Student: The target is an Rrf2 family transcriptional regulator from an Anaerolineae bacterium.

Target sequence: MTYSLAFSQAIIVTLYVADKVEQGMFDFIPTTQLSDDLNMSPSSTSSILRRLNRAGLIETREGVKGGVRLAVPSADVTVLDIFDAIEQNKSLFQQNVKLRVTGQKPDRATKALVDVFSDAEAAMKARLQATTIEDLRAILNA

Starting binder: SPRWTEEDREEFRRLKERGFSIRLLRAIMDLPPEEKAELLAYAEEHSDDVERTEEELERFLARIAQ

Here is the predicted structure of the unmutated complex.
Amino acid sequence: MTYSLAFSQAIIVTLYVADKVEQGMFDFIPTTQLSDDLNMSPSSTSSILRRLNRAGLIETREGVKGGVRLAVPSADVTVLDIFDAIEQNKSLFQQNVKLRVTGQKPDRATKALVDVFSDAEAAMKARLQATTIEDLRAILNA
Amino acid sequence: SPRWTEEDREEFRRLKERGFSIRLLRAIMDLPPEEKAELLAYAEEHSDDVERTEEELERFLARIAQ
Repeated sequence: MTYSLAFSQAIIVTLYVADKVEQGMFDFIPTTQLSDDLNMSPSSTSSILRRLNRAGLIETREGVKGGVRLAVPSADVTVLDIFDAIEQNKSLFQQNVKLRVTGQKPDRATKALVDVFSDAEAAMKARLQATTIEDLRAILNA
Repeated sequence: SPRWTEEDREEFRRLKERGFSIRLLRAIMDLPPEEKAELLAYAEEHSDDVERTEEELERFLARIAQ
């Protein structure tokens, strides 16, 4: 469950950063303001920002007027992009199950299970790809 | 946020969907128009082998930066 929280936090962080910069309040939003306003620990905030930066979704600046901003337009950042940045492409289902028996029926069952898991994962990722950070911003500002 | 044209954003979305990394695409979008158009066309033509194509594009970008 803790990795699921980090994904949700990353969406909120990205959305907040996009919104504040798009409103013209900051060129780069200070990380302390981010953690304070979102009620997140500095270490959690730093960890999320590091993953978003490694994925290329944000850029950072050091110094007095430093902080973070999106490096990609918010209309082109999908929820799937954030998922990939946080979960690091790990599989949602374990597909390394081996049956003790072999044969046509056990092999068909194993294949069917793998197909179900692949289809479920593809459907989840398609849904995450369909929503952008700009879509979420539009909801907030409606 | 970077200020890309609508055409640039469409190219970015298409190539990202093919599996090209966001870091690479950002670097290409920052190039002068002639070089940007050339590398985007190359990426699109060779999008059947993204991993190899990214390696070739990264080598090219490293040359330009030097």

All structures and effects on binding here are a prediction model's presumably reasonable guesses, not measurements.

What does R9→S/R26→Q/L39→G do to the binder?

Tutor: It is predicted to strengthen binding. S9 hydrogen-bonds to target D76, where arginine made a salt bridge. Q26 still rests against target A71 and V72 but loses a hydrogen bond to the G56 backbone, and position 39 has no lasting contact. Binder R3 gains a salt bridge to target E59 and takes over from binder P2 against target A71. No single replacement can take the credit, and all three enter the parent sequence.

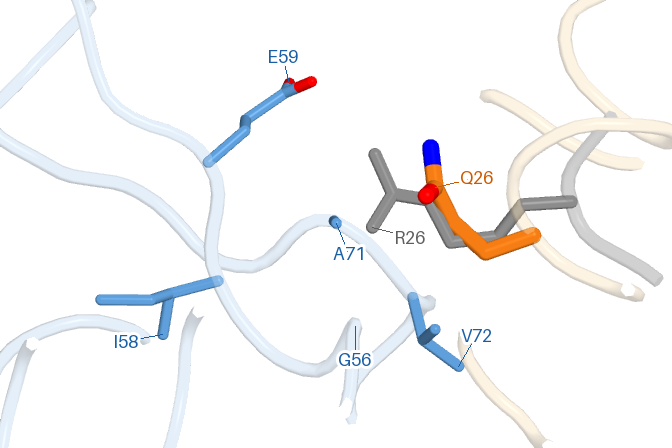
R26→Q near target G56, A71 and V72, with the old side chain gray, the new one orange and target residues blue. Each close-up shows one of several predicted models, with close polar atoms joined by dashes; some don't hold up in repeat predictions, and the text doesn't count them.

Student: What about R3→L/S9→L/R23→H?

Tutor: This variant scores far below the parent sequence, with no reliable placement on the target. Leucine side chains cannot reproduce R3's salt bridge to target E59 or S9's hydrogen bond to target D76, which may explain it. R23, bonded backbone to backbone with target A55, changes too.

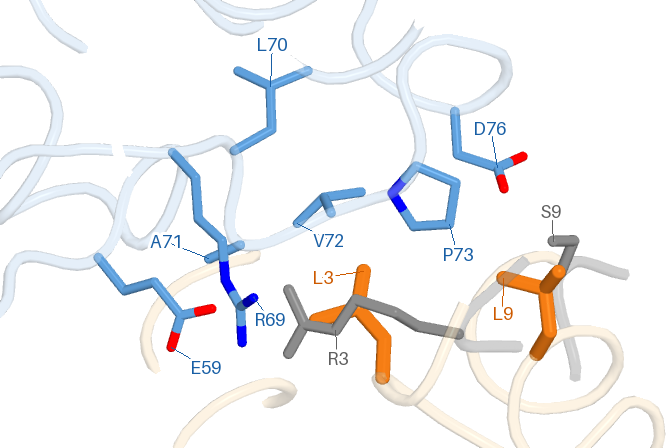
R3→L/S9→L near target E59, A71 and D76.

Student: And R13→Q/K16→I/I22→Y/R23→Y?

Tutor: Binding is predicted to weaken greatly, and the docking becomes uncertain. The first helix gives up the positive charges that pair with target D76 and D81. In the second helix, tyrosine may be too bulky where I22 fits against target L57 and D81.

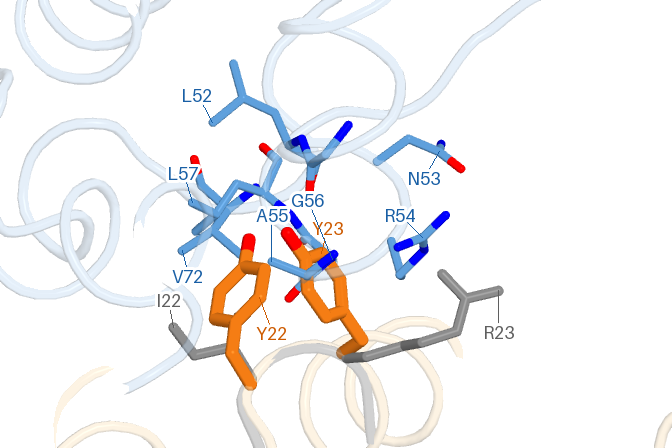
I22→Y/R23→Y overlaid on the earlier pose, near target A55 and L57.

Student: How does S21→T/D30→A fare?

Tutor: The modelled interface improves, and both replacements are kept. Binder D30 lies near target E59, so alanine plausibly relieves repulsion between two acids. Loop position 21 makes no lasting contact either way, but may contribute. Meanwhile, binder R3 lets go of target E59 and A71, P2 returns to target A71 and V72, and S1 hydrogen-bonds to target E22.

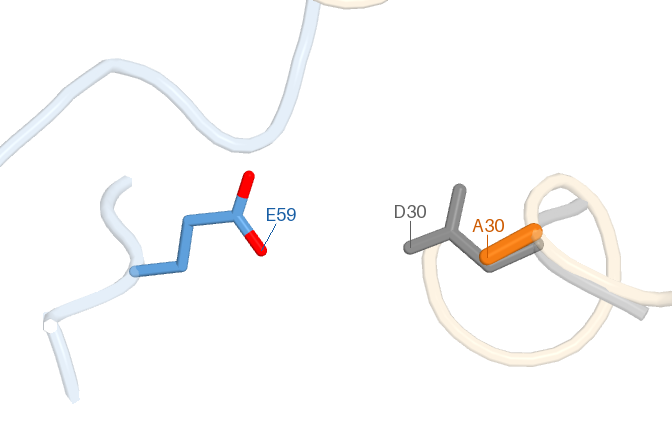
D30→A beside target E59.

Student: What happens with F12→L/R23→Q?

Tutor: By the model, it is much less likely to bind, and no trustworthy complex emerges. Leucine may cover target V72 and D76 less well than the F12 ring. R23 hydrogen-bonds to the target's N53 backbone, which the shorter glutamine might not reach.

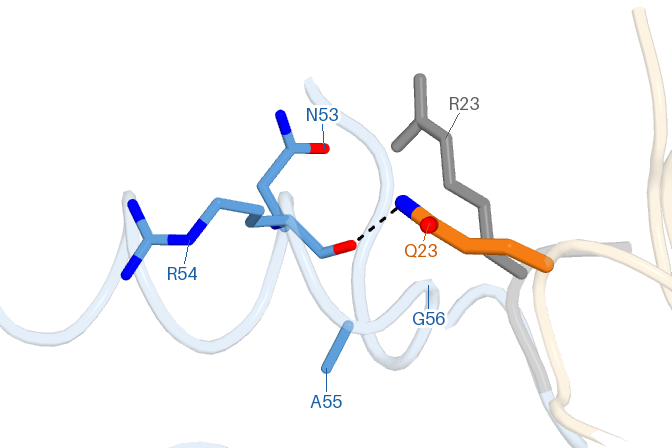
R23→Q near target N53, R54 and A55.

Student: And S1→N/F12→V/R13→Q/E17→L?

Tutor: The modelled interface deteriorates sharply. V12 loses the ring's contacts with target V72 and D76, and N1 only grazes target E22, where serine made a hydrogen bond. Q13 gains a hydrogen bond to target D76, while position 17 still just brushes target Q129. Shrinking F12 is again a suspect, though not an isolated one.

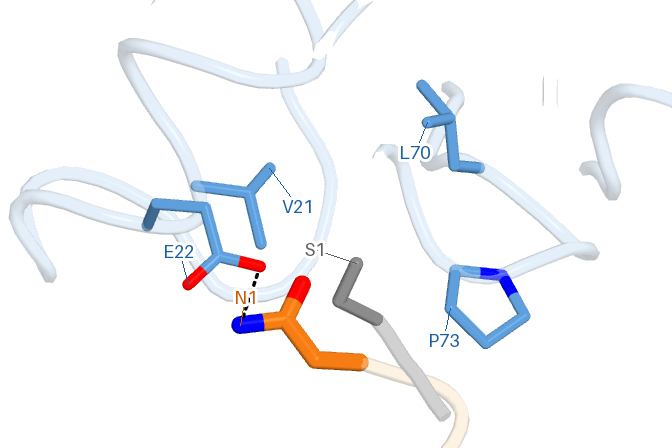
S1→N near target V21 and E22.

Student: What comes of E11→R/E17→A/R52→K/F60→W?

Tutor: It scores above the parent sequence and takes its place. A17 drops a marginal contact with target Q129, and the other three positions have no lasting target contact before or after. The contacts do not explain the gain.

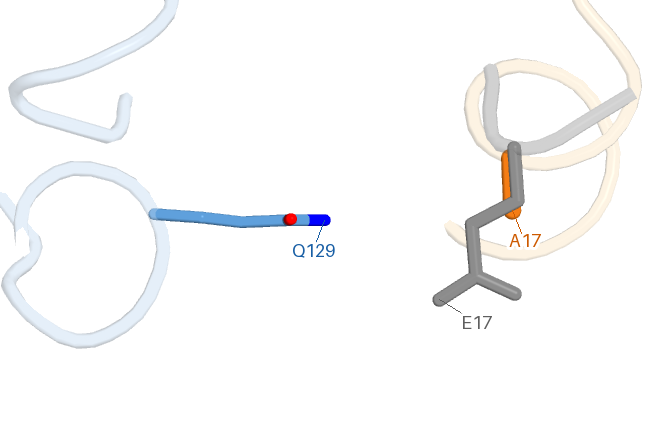
E17→A beside target Q129.

Student: How about P2→L/S9→E/R13→K/K16→H?

Tutor: This is predicted to impair binding severely, leaving no dependable arrangement. E9 would put an acid beside target D76, and the mostly neutral histidine is a poor substitute for K16 opposite target D81. The binder also loses the proline ring lying against target A71, V72 and P73.

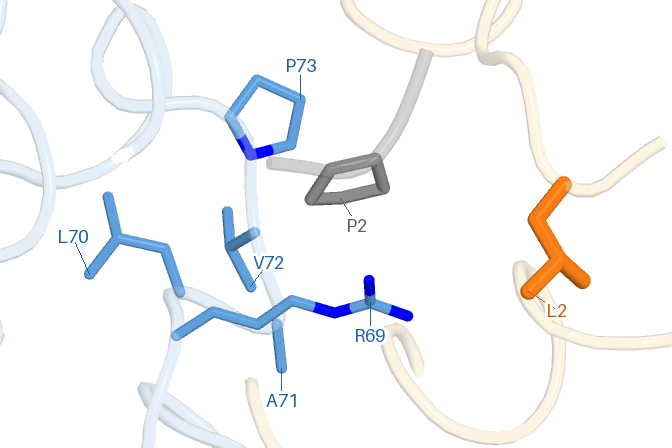
P2→L overlaid on the earlier pose, near target A71, V72 and P73.

Student: What does R14→S/E55→A do?

Tutor: Predicted binding is essentially unchanged, so the parent sequence stays. Neither binder position, in the first and fourth helices respectively, holds a steady contact with the target.

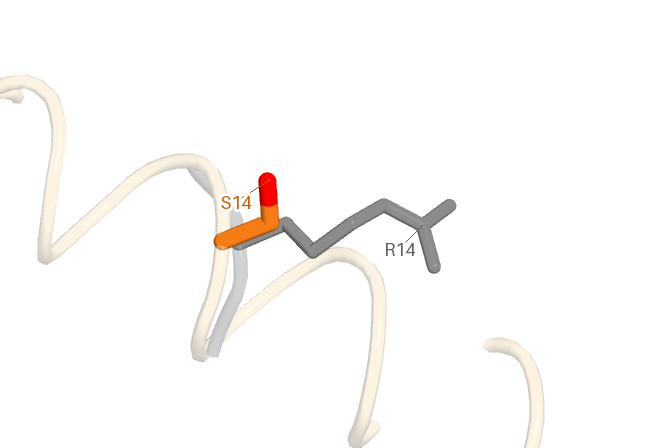
R14→S, with no target residue close enough to draw.

Student: And S9→R/R13→E?

Tutor: The variant scores far below the parent sequence and cannot be placed with confidence. Both positions face target D76. The starting binder accommodates R9, so the likelier cause is E13, which turns a salt bridge into a meeting of like charges.

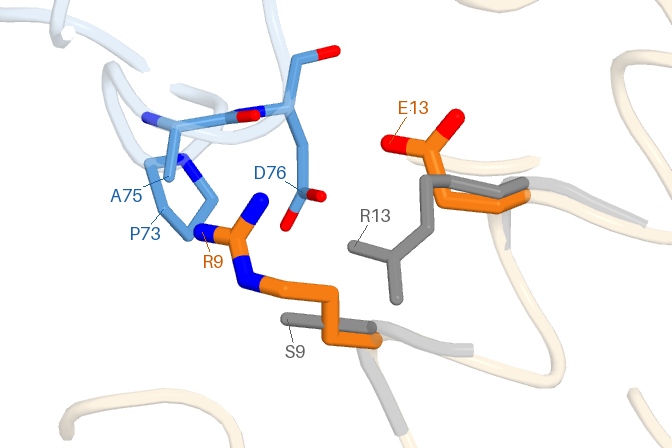
S9→R/R13→E overlaid on the earlier pose, near target D76.

Student: What about E35→D/S47→A/E54→N/I64→L?

Tutor: Together they are predicted to improve binding, and all are carried forward. They lie in the binder's third and fourth helices and the loop between, without lasting target contacts. An effect on the binder's own fold is possible, but the contacts offer no explanation.

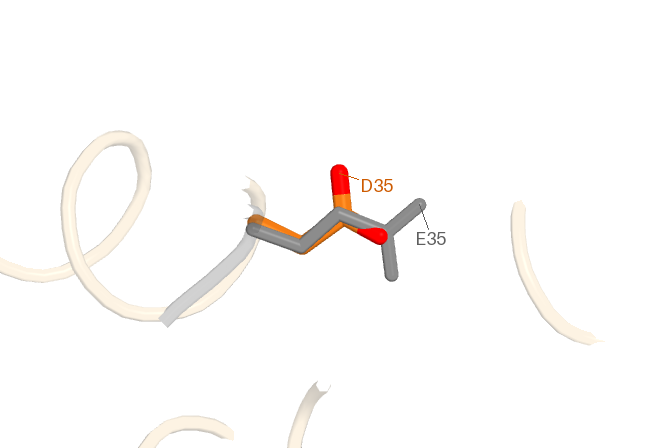
E35→D, with no target residue within drawing range.

Student: How does P2→V/R13→Y/K16→P/Q26→E do?

Tutor: It is far less likely to bind, by the model, which finds no convincing fit. The salt bridges from R13 to target D76 and from K16 to target D81 can no longer form. Proline may also distort the first helix, since it lacks a backbone hydrogen to donate.

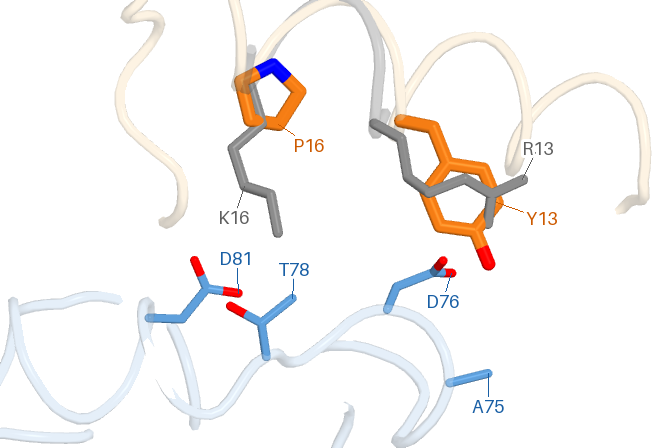
R13→Y/K16→P overlaid on the earlier pose, near target D76 and D81.

Student: And W4→F/S9→R/K16→R/Q26→F?

Tutor: These are predicted to weaken binding greatly, with the binder's position unresolved. R16 keeps the charge but may not match lysine's reach to both target D81 and the D76 backbone. F4 offers less surface than tryptophan to target V72, P73 and D76, while F26 could crowd target G56 and A71.

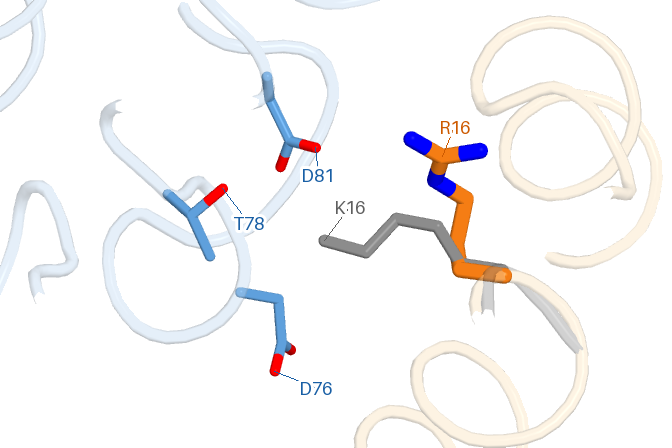
K16→R overlaid on the earlier pose, near target D76, T78 and D81.

Student: What follows from W4→Q/R13→W/I22→V/Q26→R?

Tutor: It scores far below the parent sequence and lacks a reliable docking. R26 merely restores the starting residue, so suspicion falls more on losing the W4 ring, removing R13's charge opposite target D76, or shortening I22 against target L57.

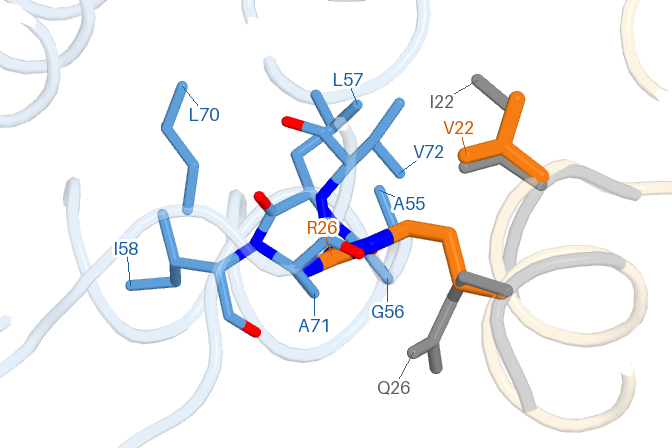
I22→V/Q26→R overlaid on the earlier pose, near target G56, L57 and V72.

Student: What about S1→W/P2→K/R13→P/K16→Q?

Tutor: The modelled interface deteriorates badly, with no settled pose. Both salt-bridging side chains disappear, and proline enters the first helix. S1 only skims the target, but K2 would bring a charge to the nonpolar target patch of A71, V72 and P73.

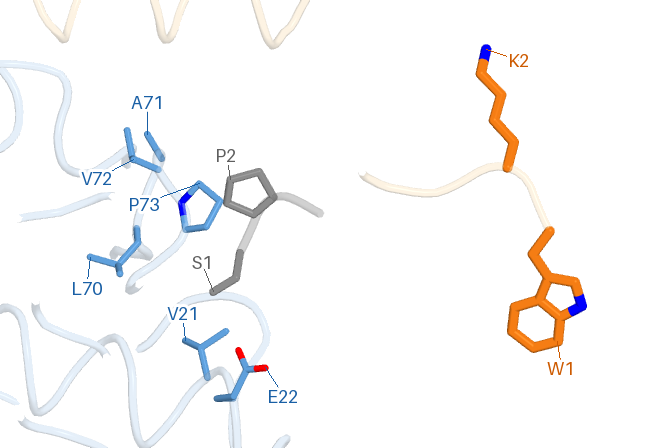
S1→W/P2→K overlaid on the earlier pose, near target E22, A71 and P73.

Student: And S1→A/W4→M/I22→M/Q26→L?

Tutor: Binding is predicted to be severely impaired, and placement is uncertain even with R13 and K16 intact. Flexible methionines may not reproduce the shapes of W4 against target P73 or I22 against target L57. Leucine also removes Q26's polar tip near target G56. Hydrophobicity alone seems insufficient.

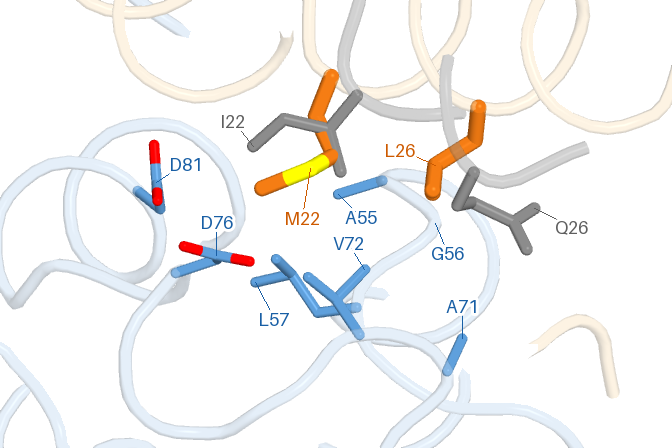
I22→M/Q26→L near target G56, L57, A71 and V72.

Student: Which design comes out best overall?

Tutor: The parent sequence formed by adding E35→D/S47→A/E54→N/I64→L, which scores far above the start and has a confidently predicted interface: SPRWTEEDSERFRRLKARGFTIRLLQAIMALPPEDKAEGLAYAEEHADDVEKTNEELERWLARLAQ

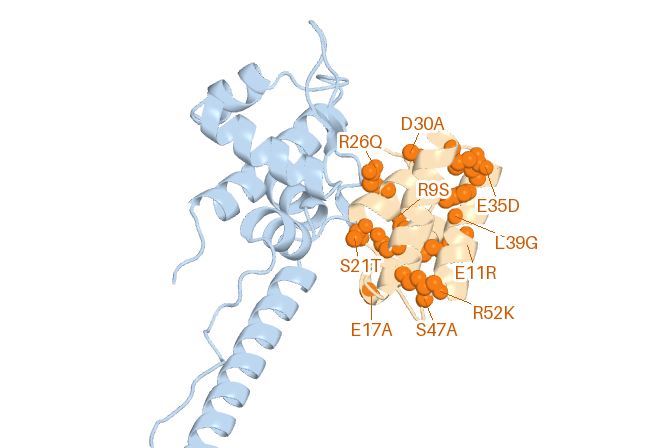
The final complex, with the target pale blue, the binder pale orange and side chains that differ from the start as orange spheres.

Student: What does this target want from a binder?

Tutor: The predictions favor a helix that meets target D76 and D81 with a small hydrogen-bonding side chain at 9, arginine at 13 and lysine at 16. Around target A71, V72 and P73, they favor the rings of P2, W4 and F12, with glutamine at 26. Branched, nonpolar I22 suits target L57, and R23 supplies hydrogen bonds to the target backbone from N53 to A55.

They argue against acids facing target D76 or E59, proline in the first helix, and smaller replacements for the interface aromatics. Positions away from the target appear much more tolerant. Because every variant combines replacements, each preference for a single position remains an inference.